Side-chain changes in a nanobody designed against a bacterial DUF6855 protein

The target was a DUF6855 domain-containing protein from bacteria.

Target sequence: MIQKLYTPSKRKTFHFGFSLDDEFITITTEKGYEHQYLKRALEDLYLWLWEEKQGGWVFLGSTGEENTPQPETVEAWARAKENPIGGFYGITAGRKGRFSSYIPSILEFQGFAEIENKSQNIRMRALSA

Starting nanobody, numbered sequentially rather than by an antibody scheme: QVQLQESGGGLVQPGGSLRLSCIASGRVSNAPFRGWFRQVPGKERTFVSGIDFIEDKTYYVNSVKGRFTISRDRAKNTVYLQMNSLKPEDTAVYYCAALSISEPRLYWGQGTQVTVSS

Here is the predicted structure of the unmutated complex.
């Protein structure tokens, strides 16, 4: 299945699909760049939003792999040694970051989260629906 | 047809204990993630505790850490929530949940009432 979604900022679109072995999420940007993330990120992020944030709001903090993300953001968690896989969920060399530009939109599309885009600092929360 | 069935709720005094059970069947019996949510009337459901069967990892919200313990019985496909040192603020309907990312879907039981009052 391939789906077209907006990034959380609503400024760009991307396509996503699952790899044939069902282990990865493949993202294709408008410019044709590909990113891959471990598929388990969807579940791991959802559970983290509940356990660590109790369903509260969390800022996304999207940035490239070469930049240090702001603490307490989804982007920081997605590469933290303390997360369930011990590092980056992104696996494409040179493009391991920007997790929070894509994965939150997928979780929202699935109905597990909502994204609030009312300021420069975009945030998300888990839903129990 | 119900695929998650809770039991073990009831009325208990502050400081008391209860053990909730949730048996899974049908299409959710193989879901690797189980959890407990609770709901007070007029509010949204909130997470309490969860367990990941793949890594046997447990999850707890801060307000229940040290008091609640989630566990499982693989043979019975049952998840338990042992609730100790219960407080009036633990009063809620407790729902068992199973997470299936592949569908994707969060499955719910019908709920069991827990009331902590003297």
């Amino acid at each position: 299945m391939i789906q077209k979604l907006y990034t959380p900022s609503k400024r760009k679109t991307f396509h996503f699909g699952f790899s044939l072995d069902d282990e990865f999420i493949t993202i294709t940007t408008e410019k044709g760049y590909e990113h891959q993330y471990l598929k388990r990120a969807l579940e791991d992020l959802y559970l983290w939003l509940w356990e660590e944030k109790q369903g509260g709001w969390v800022f996304l903090g999207s940035t490239g792999e070469e930049n240090t993300p702001q603490p307490e953001t989804v982007e920081a968690w997605a590469r933290a040694k303390e997360n369930p896989i011990g590092g980056f969920y992104g696996i494409t060399a040179g493009r391991k970051g920007r997790f929070s530009s894509y994965i939150p939109s997928i979780l929202e599309f699935q109905g597990f989260a909502e994204i609030e885009n009312k300021s420069q600092n975009i945030r998300m929360r888990a839903l129990s629906a | 047809q119900v695929q998650l069935q809770e039991s073990g709720g009831g009325l208990v005094q502050p400081g008391g204990s209860l053990r909730l059970s949730c048996i899974a069947s049908g299409r959710v019996s193989n879901a690797p993630f189980r959890g407990w949510f609770r709901q007070v009337p007029g509010k949204e459901r909130t997470f309490v505790s969860g367990i990941d069967f793949i890594e046997d990892k447990t999850y707890y919200v801060n307000s229940v850490k040290g008091r609640f313990t989630i566990s499982r019985d693989r043979a019975k496909n049952t998840v338990y929530l042992q609730m100790n040192s219960l407080k009036p603020e633990d009063t809620a309907v407790y729902y068992c949940a199973a997470l299936s990312i592949s569908e994707p879907r969060l499955y719910w039981g019908q709920g069991t009432q827990v009331t902590v009052s003297s």

All structures and changes in binding described here were computed, and none was measured.

1. Asp52 in CDR2 was changed to Tyr, and the variant won on predicted affinity against the starting design. The aspartate had no stable partner, whereas the tyrosine lay against target Glu43, so replacing a negative charge with a neutral ring plausibly suited this acidic helix. In CDR3, Ile101 gained a backbone hydrogen bond to target Gln110 and Ser102 a hydrogen bond to target Lys39, although Leu99 left target Glu43. This variant became the baseline.

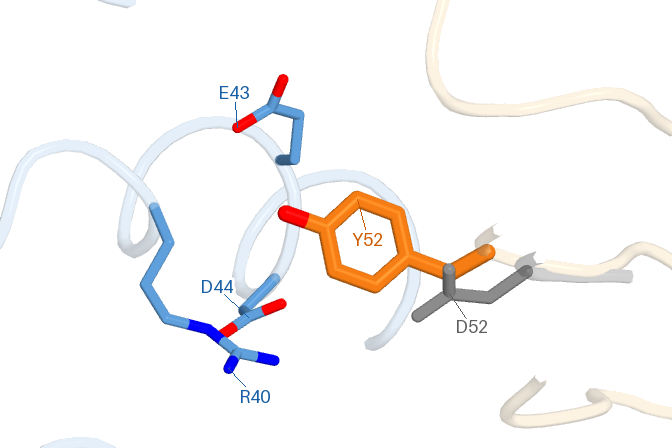
Asp52 to Tyr beside target Arg40, Glu43 and Asp44, with the old side chain gray, the new one orange and target residues blue. Dashes in these pictures mark polar contacts in a single prediction; some don't hold up in repeat predictions, and the text doesn't count them.

2. With Arg105 to Asn in CDR3, predicted affinity stayed about where it was. Both side chains only grazed target Phe112, suggesting that the charge here mattered little. The baseline was kept.

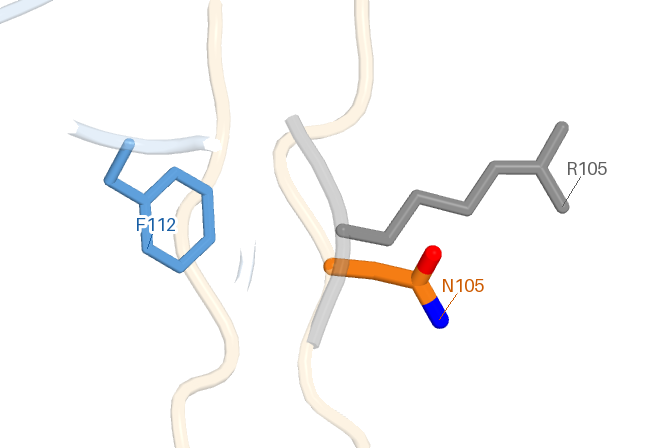
Arg105 to Asn near target Phe112.

3. Tyr59 to Asp in CDR2 and Ser102 to Asp in CDR3 conferred a predicted affinity that trailed the baseline's by far. Tyr59 had rested on target Leu47 and Glu51, and Ser102 had hydrogen-bonded to target Lys39. The variant could not be placed reliably and was dropped. Exchanging a ring for a carboxylate beside Glu51 was a likely cost, but the two changes were not separated.

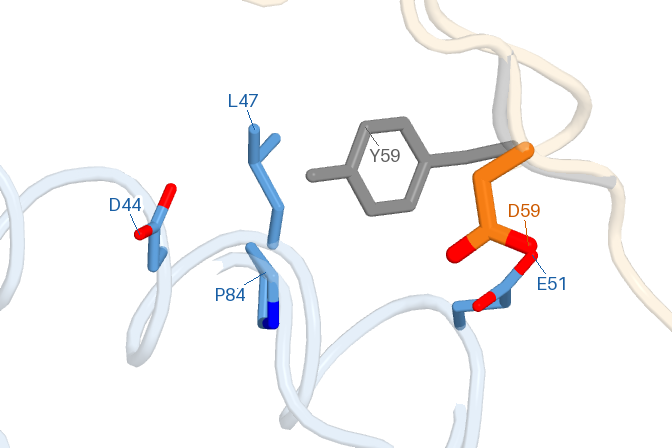
Tyr59 to Asp, laid onto the earlier pose, with target Asp44, Leu47, Glu51 and Pro84.

4. Lys57 to Arg in CDR2 amounted to a large upgrade in predicted binding. The lysine had only brushed Pro84 in a target loop, while the arginine settled against it. Both are positive, so the gain probably came from the reach and flat face of the guanidinium group. Arg57 was carried forward.

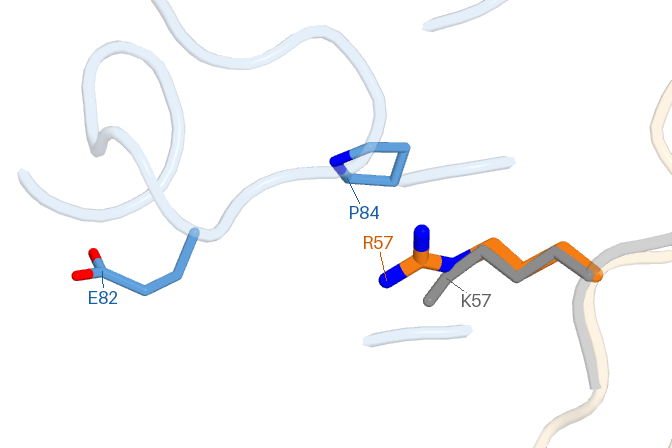
Lys57 to Arg near target Glu82 and Pro84.

5. The Pro32 to Ile variant, in CDR1, lost heavily to the baseline on predicted affinity. The proline had made only slight contact with target Glu43, and no dependable complex emerged with isoleucine. So small a contact did not explain the loss, though a bulkier, branched residue may have disturbed the loop. The change was discarded.

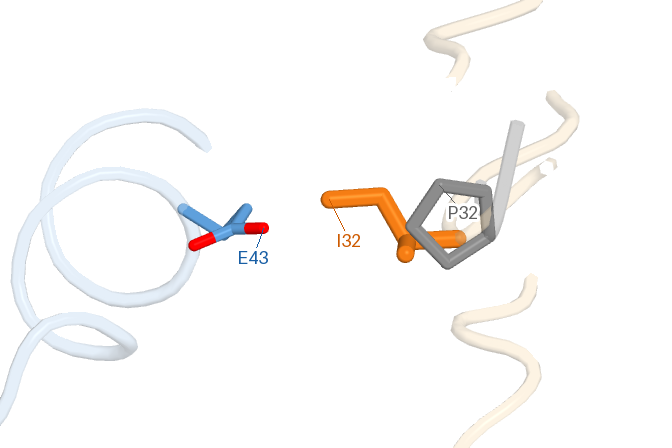
Pro32 to Ile, laid onto the earlier pose, near target Glu43.

6. With Tyr59 to Gly and, in CDR3, Ser100 to Thr, predicted affinity fell sharply. Glycine left no side chain to cover target Leu47 and Glu51, while Ser100 had merely skimmed target Phe112. The missing ring was the likelier cause, but the pose was uncertain and the changes came together. Neither was retained.

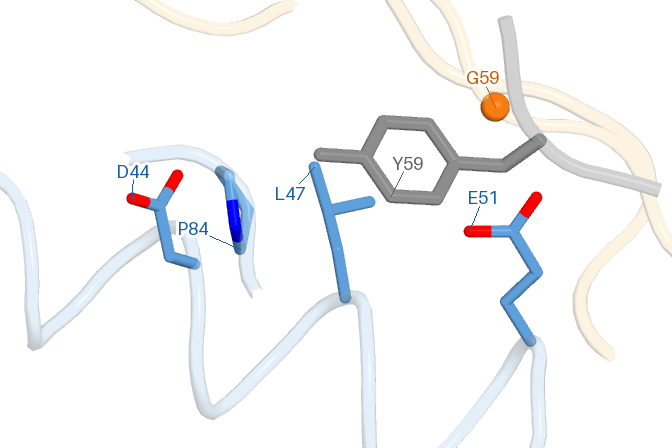
Tyr59 to Gly with target Asp44, Leu47, Glu51 and Pro84.

7. The predicted affinity conferred by Glu55 to Arg in CDR2 lay far below the baseline's. The glutamate had formed a salt bridge with target Arg40, and reversing the charge presumably turned attraction into repulsion, although the variant had no reliable pose to confirm this. Glu55 was kept.

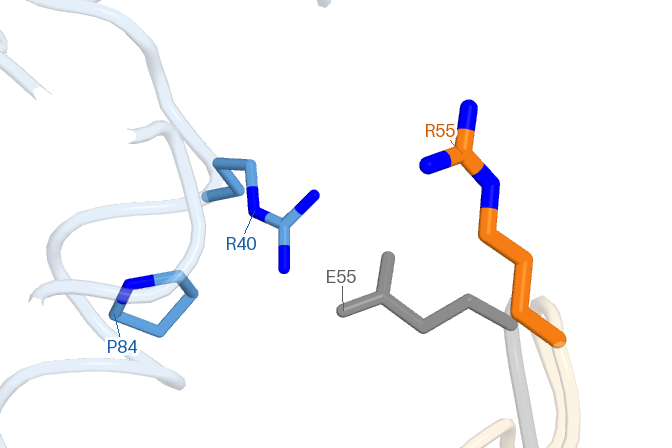
Glu55 to Arg, laid onto the earlier pose, with target Arg40 and Pro84.

8. Tyr59 to Asn with Leu99 to Lys in CDR3 was a severe downgrade to predicted binding. The pair removed the ring from target Leu47 and Glu51 and put a charge where leucine had met target Tyr46 and Phe112. Either could have contributed, and the variant's placement was too uncertain to show new contacts. The baseline stood.

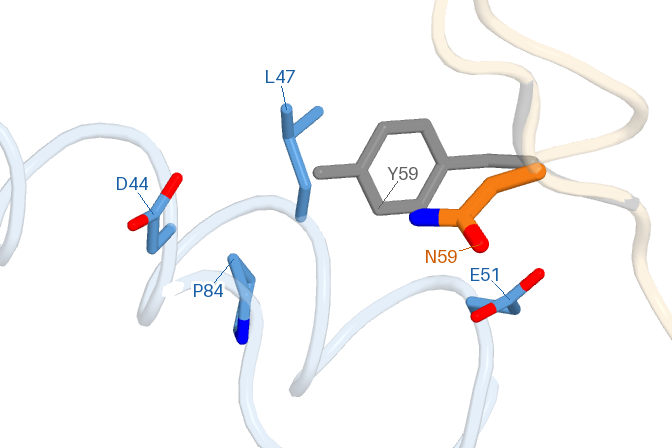
Tyr59 to Asn, laid onto the earlier pose, with target Asp44, Leu47, Glu51 and Pro84.

9. Against the baseline, the Tyr59 to Ser variant lost by a wide margin on predicted affinity. Serine still reached target Glu51 but not Leu47. Binder Arg57 also left target Pro84, and binder Tyr60 lost its backbone hydrogen bond to target Glu51. This single change suggested that the ring both covered the leucine and steadied neighbouring contacts, and it was rejected.

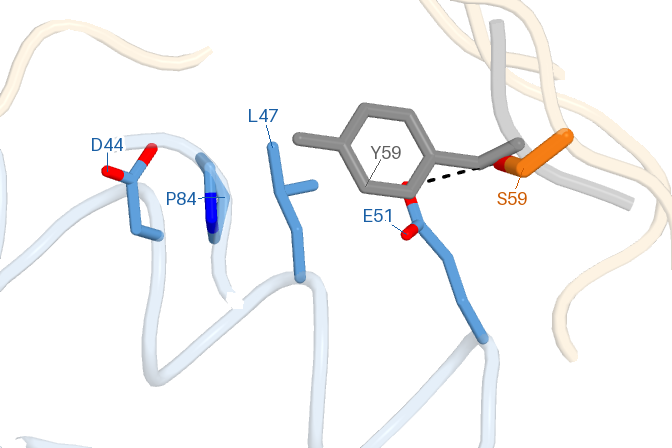
Tyr59 to Ser with target Asp44, Leu47, Glu51 and Pro84.

10. With Pro32 to Phe and Leu99 to Met, predicted affinity dropped steeply. The original residues had lain lightly on target Glu43 and against target Tyr46 and Phe112, respectively, and the variant gave no trustworthy pose. Poor tolerance of bulk at position 32 would fit trial 5, but a cost from methionine could not be excluded. Both were set aside.

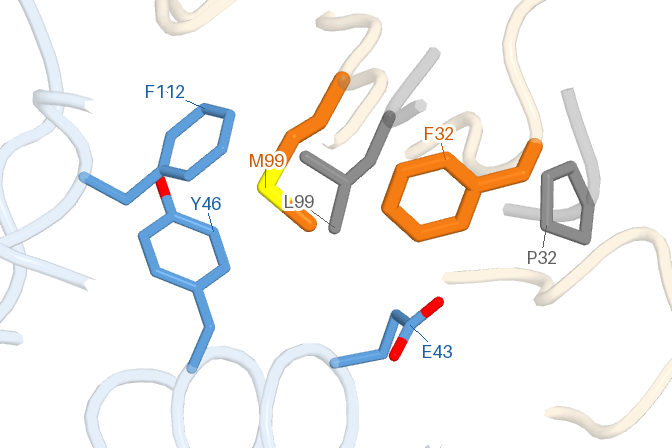
Leu99 to Met and Pro32 to Phe with target Glu43, Tyr46 and Phe112.

11. Ser102 to Asn conferred a predicted affinity that trailed the baseline's. The hydrogen bond to target Lys39 survived, and binder Leu106 gained contact with target Tyr46, but binder Ile101 lost its backbone hydrogen bond to target Gln110. The larger amide may have shifted CDR3. Serine was retained.

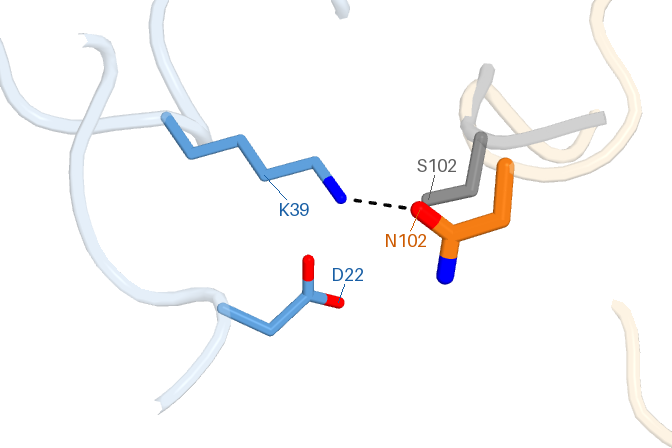
Ser102 to Asn near target Asp22 and Lys39.

12. Tyr59 to Trp was a downgrade to predicted binding, though milder than serine. The indole still covered target Leu47 and Glu51, and binder Phe33 and Phe47 gained contacts with target Glu43 and Leu47, respectively. However, binder Tyr52 left target Glu43, and the salt bridge from binder Glu55 to target Arg40 broke. The larger ring apparently displaced CDR2, and tyrosine stayed.

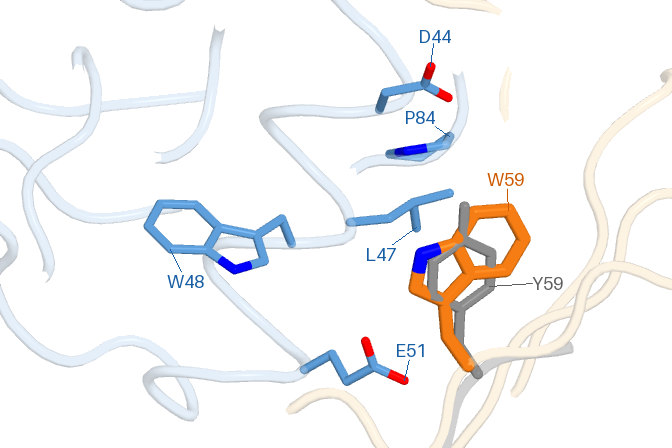
Tyr59 to Trp with target Asp44, Leu47, Trp48, Glu51 and Pro84.

13. The variant with Glu55 to Asp and, in CDR3, Pro104 to Gly beat the baseline on predicted affinity. The shorter acid kept the salt bridge to target Arg40, while glycine gave up most of the proline's contact with target Gln110 and Phe112. Binder Tyr52 now reached target Arg40 and binder Leu106 met target Phe112, although binder Phe47 left target Glu51. Both loops may have seated better, but neither change could be credited alone. The pair was adopted.

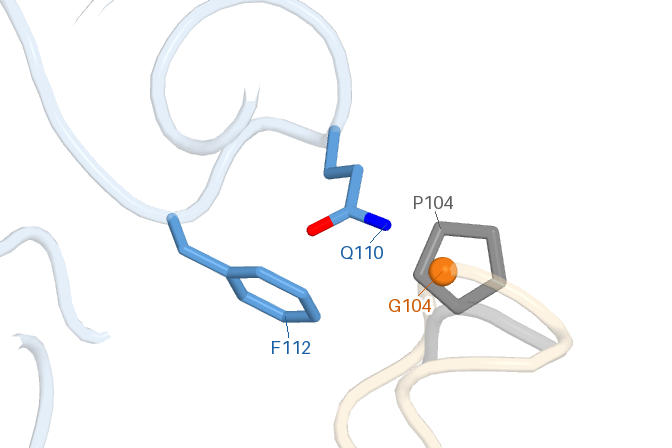
Pro104 to Gly beside target Gln110 and Phe112.

14. With Pro32 to Ser and, in CDR3, Leu106 to Ser, predicted affinity rose. Ser32, like the proline, scarcely met target Glu43. Ser106 kept the leucine's contact with target Phe112 and added a hydrogen bond to the backbone of target Ala129. Framework Arg45 came to lie against and hydrogen-bond with target Ser128, and the backbone of binder Ser102 bonded to target Glu43. A small hydroxyl plausibly suited the polar end of the target chain, though its effect was not isolated. Both changes entered the baseline.

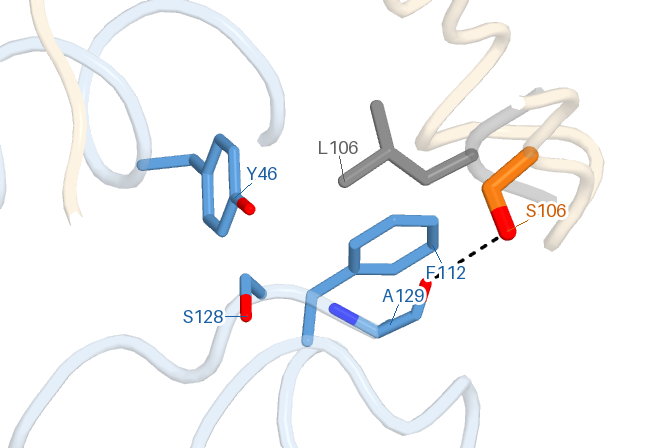
Leu106 to Ser with target Tyr46, Phe112, Ser128 and Ala129.

15. The predicted affinity conferred by Ser32 to Asp with Leu99 to Lys roughly equalled the baseline's. Asp32 had no lasting partner. Lys99 kept the leucine's contact with target Tyr46, reached target Phe112 and hydrogen-bonded to the backbone of target Ser128. Meanwhile, binder Arg45 lost its contacts with that serine and binder Thr46 left target Trp50, so gains and losses may have cancelled. The pair was not adopted, but lysine's tolerance here pointed towards Asn59 as the main cost in trial 8.

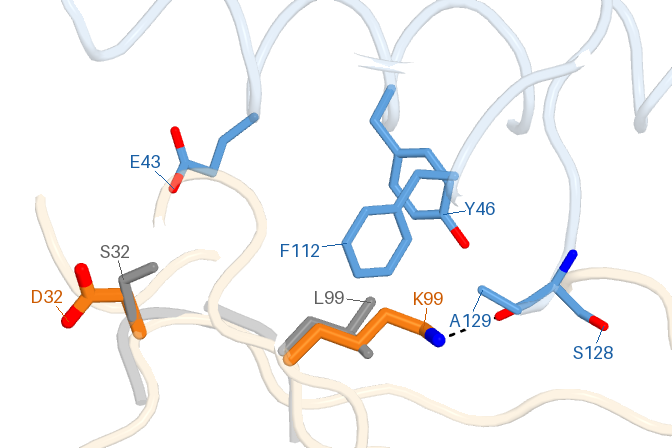
Leu99 to Lys and Ser32 to Asp with target Glu43, Tyr46, Phe112, Ser128 and Ala129.

16. Tyr52 to Glu with Ile101 to Leu was about neutral for predicted binding. Tyr52 had lain on target Arg40 and Glu43; the glutamate formed a salt bridge with Arg40 and touched target Leu47, but sat near the like charge of target Asp44. Leu101 preserved the isoleucine's contacts with target Leu42, Glu43, Tyr46 and Phe112 and added a backbone hydrogen bond to target Gln110. Binder Ile54 gained contact with target Arg40, while binder Arg45 and Ser102 lost hydrogen bonds. These exchanges appeared to balance, and the baseline remained.

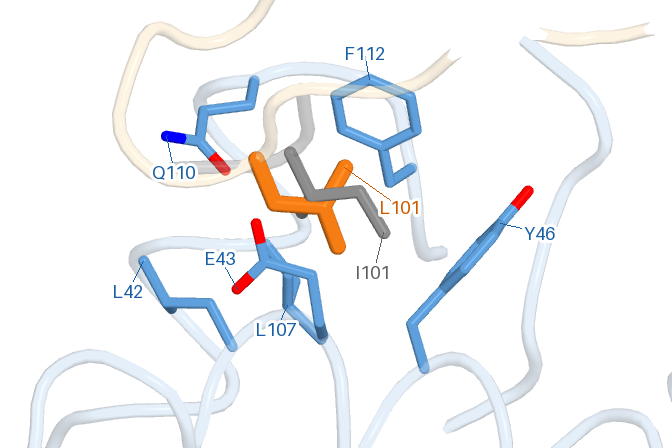
Ile101 to Leu with target Leu42, Glu43, Tyr46, Leu107, Gln110 and Phe112.

17. The Arg57 to Leu variant lost to the baseline on predicted affinity. Leucine no longer met target Pro84 and only brushed target Arg40. Binder Tyr52 also left Arg40, and binder Ser102 lost its backbone hydrogen bond to target Glu43. Like lysine earlier, leucine seemed unable to replace arginine's long, flat-ended side chain, so Arg57 was kept.

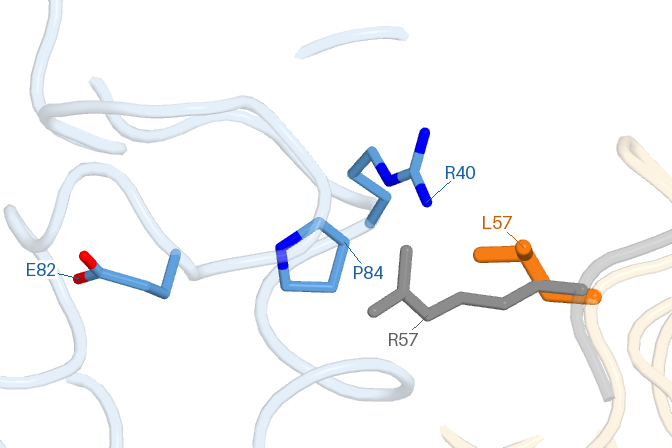
Arg57 to Leu near target Arg40, Glu82 and Pro84.

The best design was that of trial 14, combining Pro32 to Ser, Asp52 to Tyr, Glu55 to Asp, Lys57 to Arg, Pro104 to Gly and Leu106 to Ser. Its predicted binding far exceeded that of the starting design, and its interface was modelled with confidence.

Final sequence: QVQLQESGGGLVQPGGSLRLSCIASGRVSNASFRGWFRQVPGKERTFVSGIYFIDDRTYYVNSVKGRFTISRDRAKNTVYLQMNSLKPEDTAVYYCAALSISEGRSYWGQGTQVTVSS

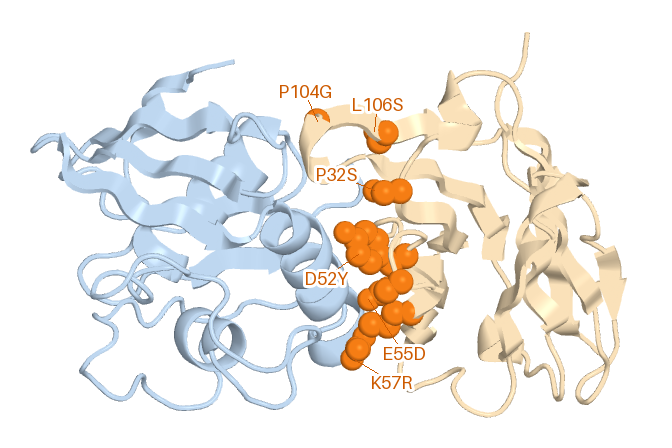
The final complex, with the target pale blue, the binder pale orange and the side chains that differ from the start as orange spheres.

In CDR2, the predictions favored tyrosine at 59 over target Leu47 and Glu51, arginine at 57 against target Pro84, and an acid at 55 paired with target Arg40. Tyrosine at 52 was preferred to aspartate, though glutamate was tolerated in a paired change. In CDR3, they favored a branched aliphatic residue at 101 among target Leu42, Tyr46 and Phe112, and serine at 102 by target Lys39. Gly104 and Ser106, like Ser32 in CDR1, were supported only as members of pairs, while positions 99 and 105 appeared more permissive. Framework contacts went untested, but in the final model binder Phe37 and Phe47 covered target Trp50, binder Glu44 paired with target Arg125, and binder Arg45 and Trp108 held the target's chain end. The predictions disfavored smaller or larger replacements for Tyr59, a positive charge at 55, lysine or leucine at 57, asparagine at 102 and bulky hydrophobic residues at 32.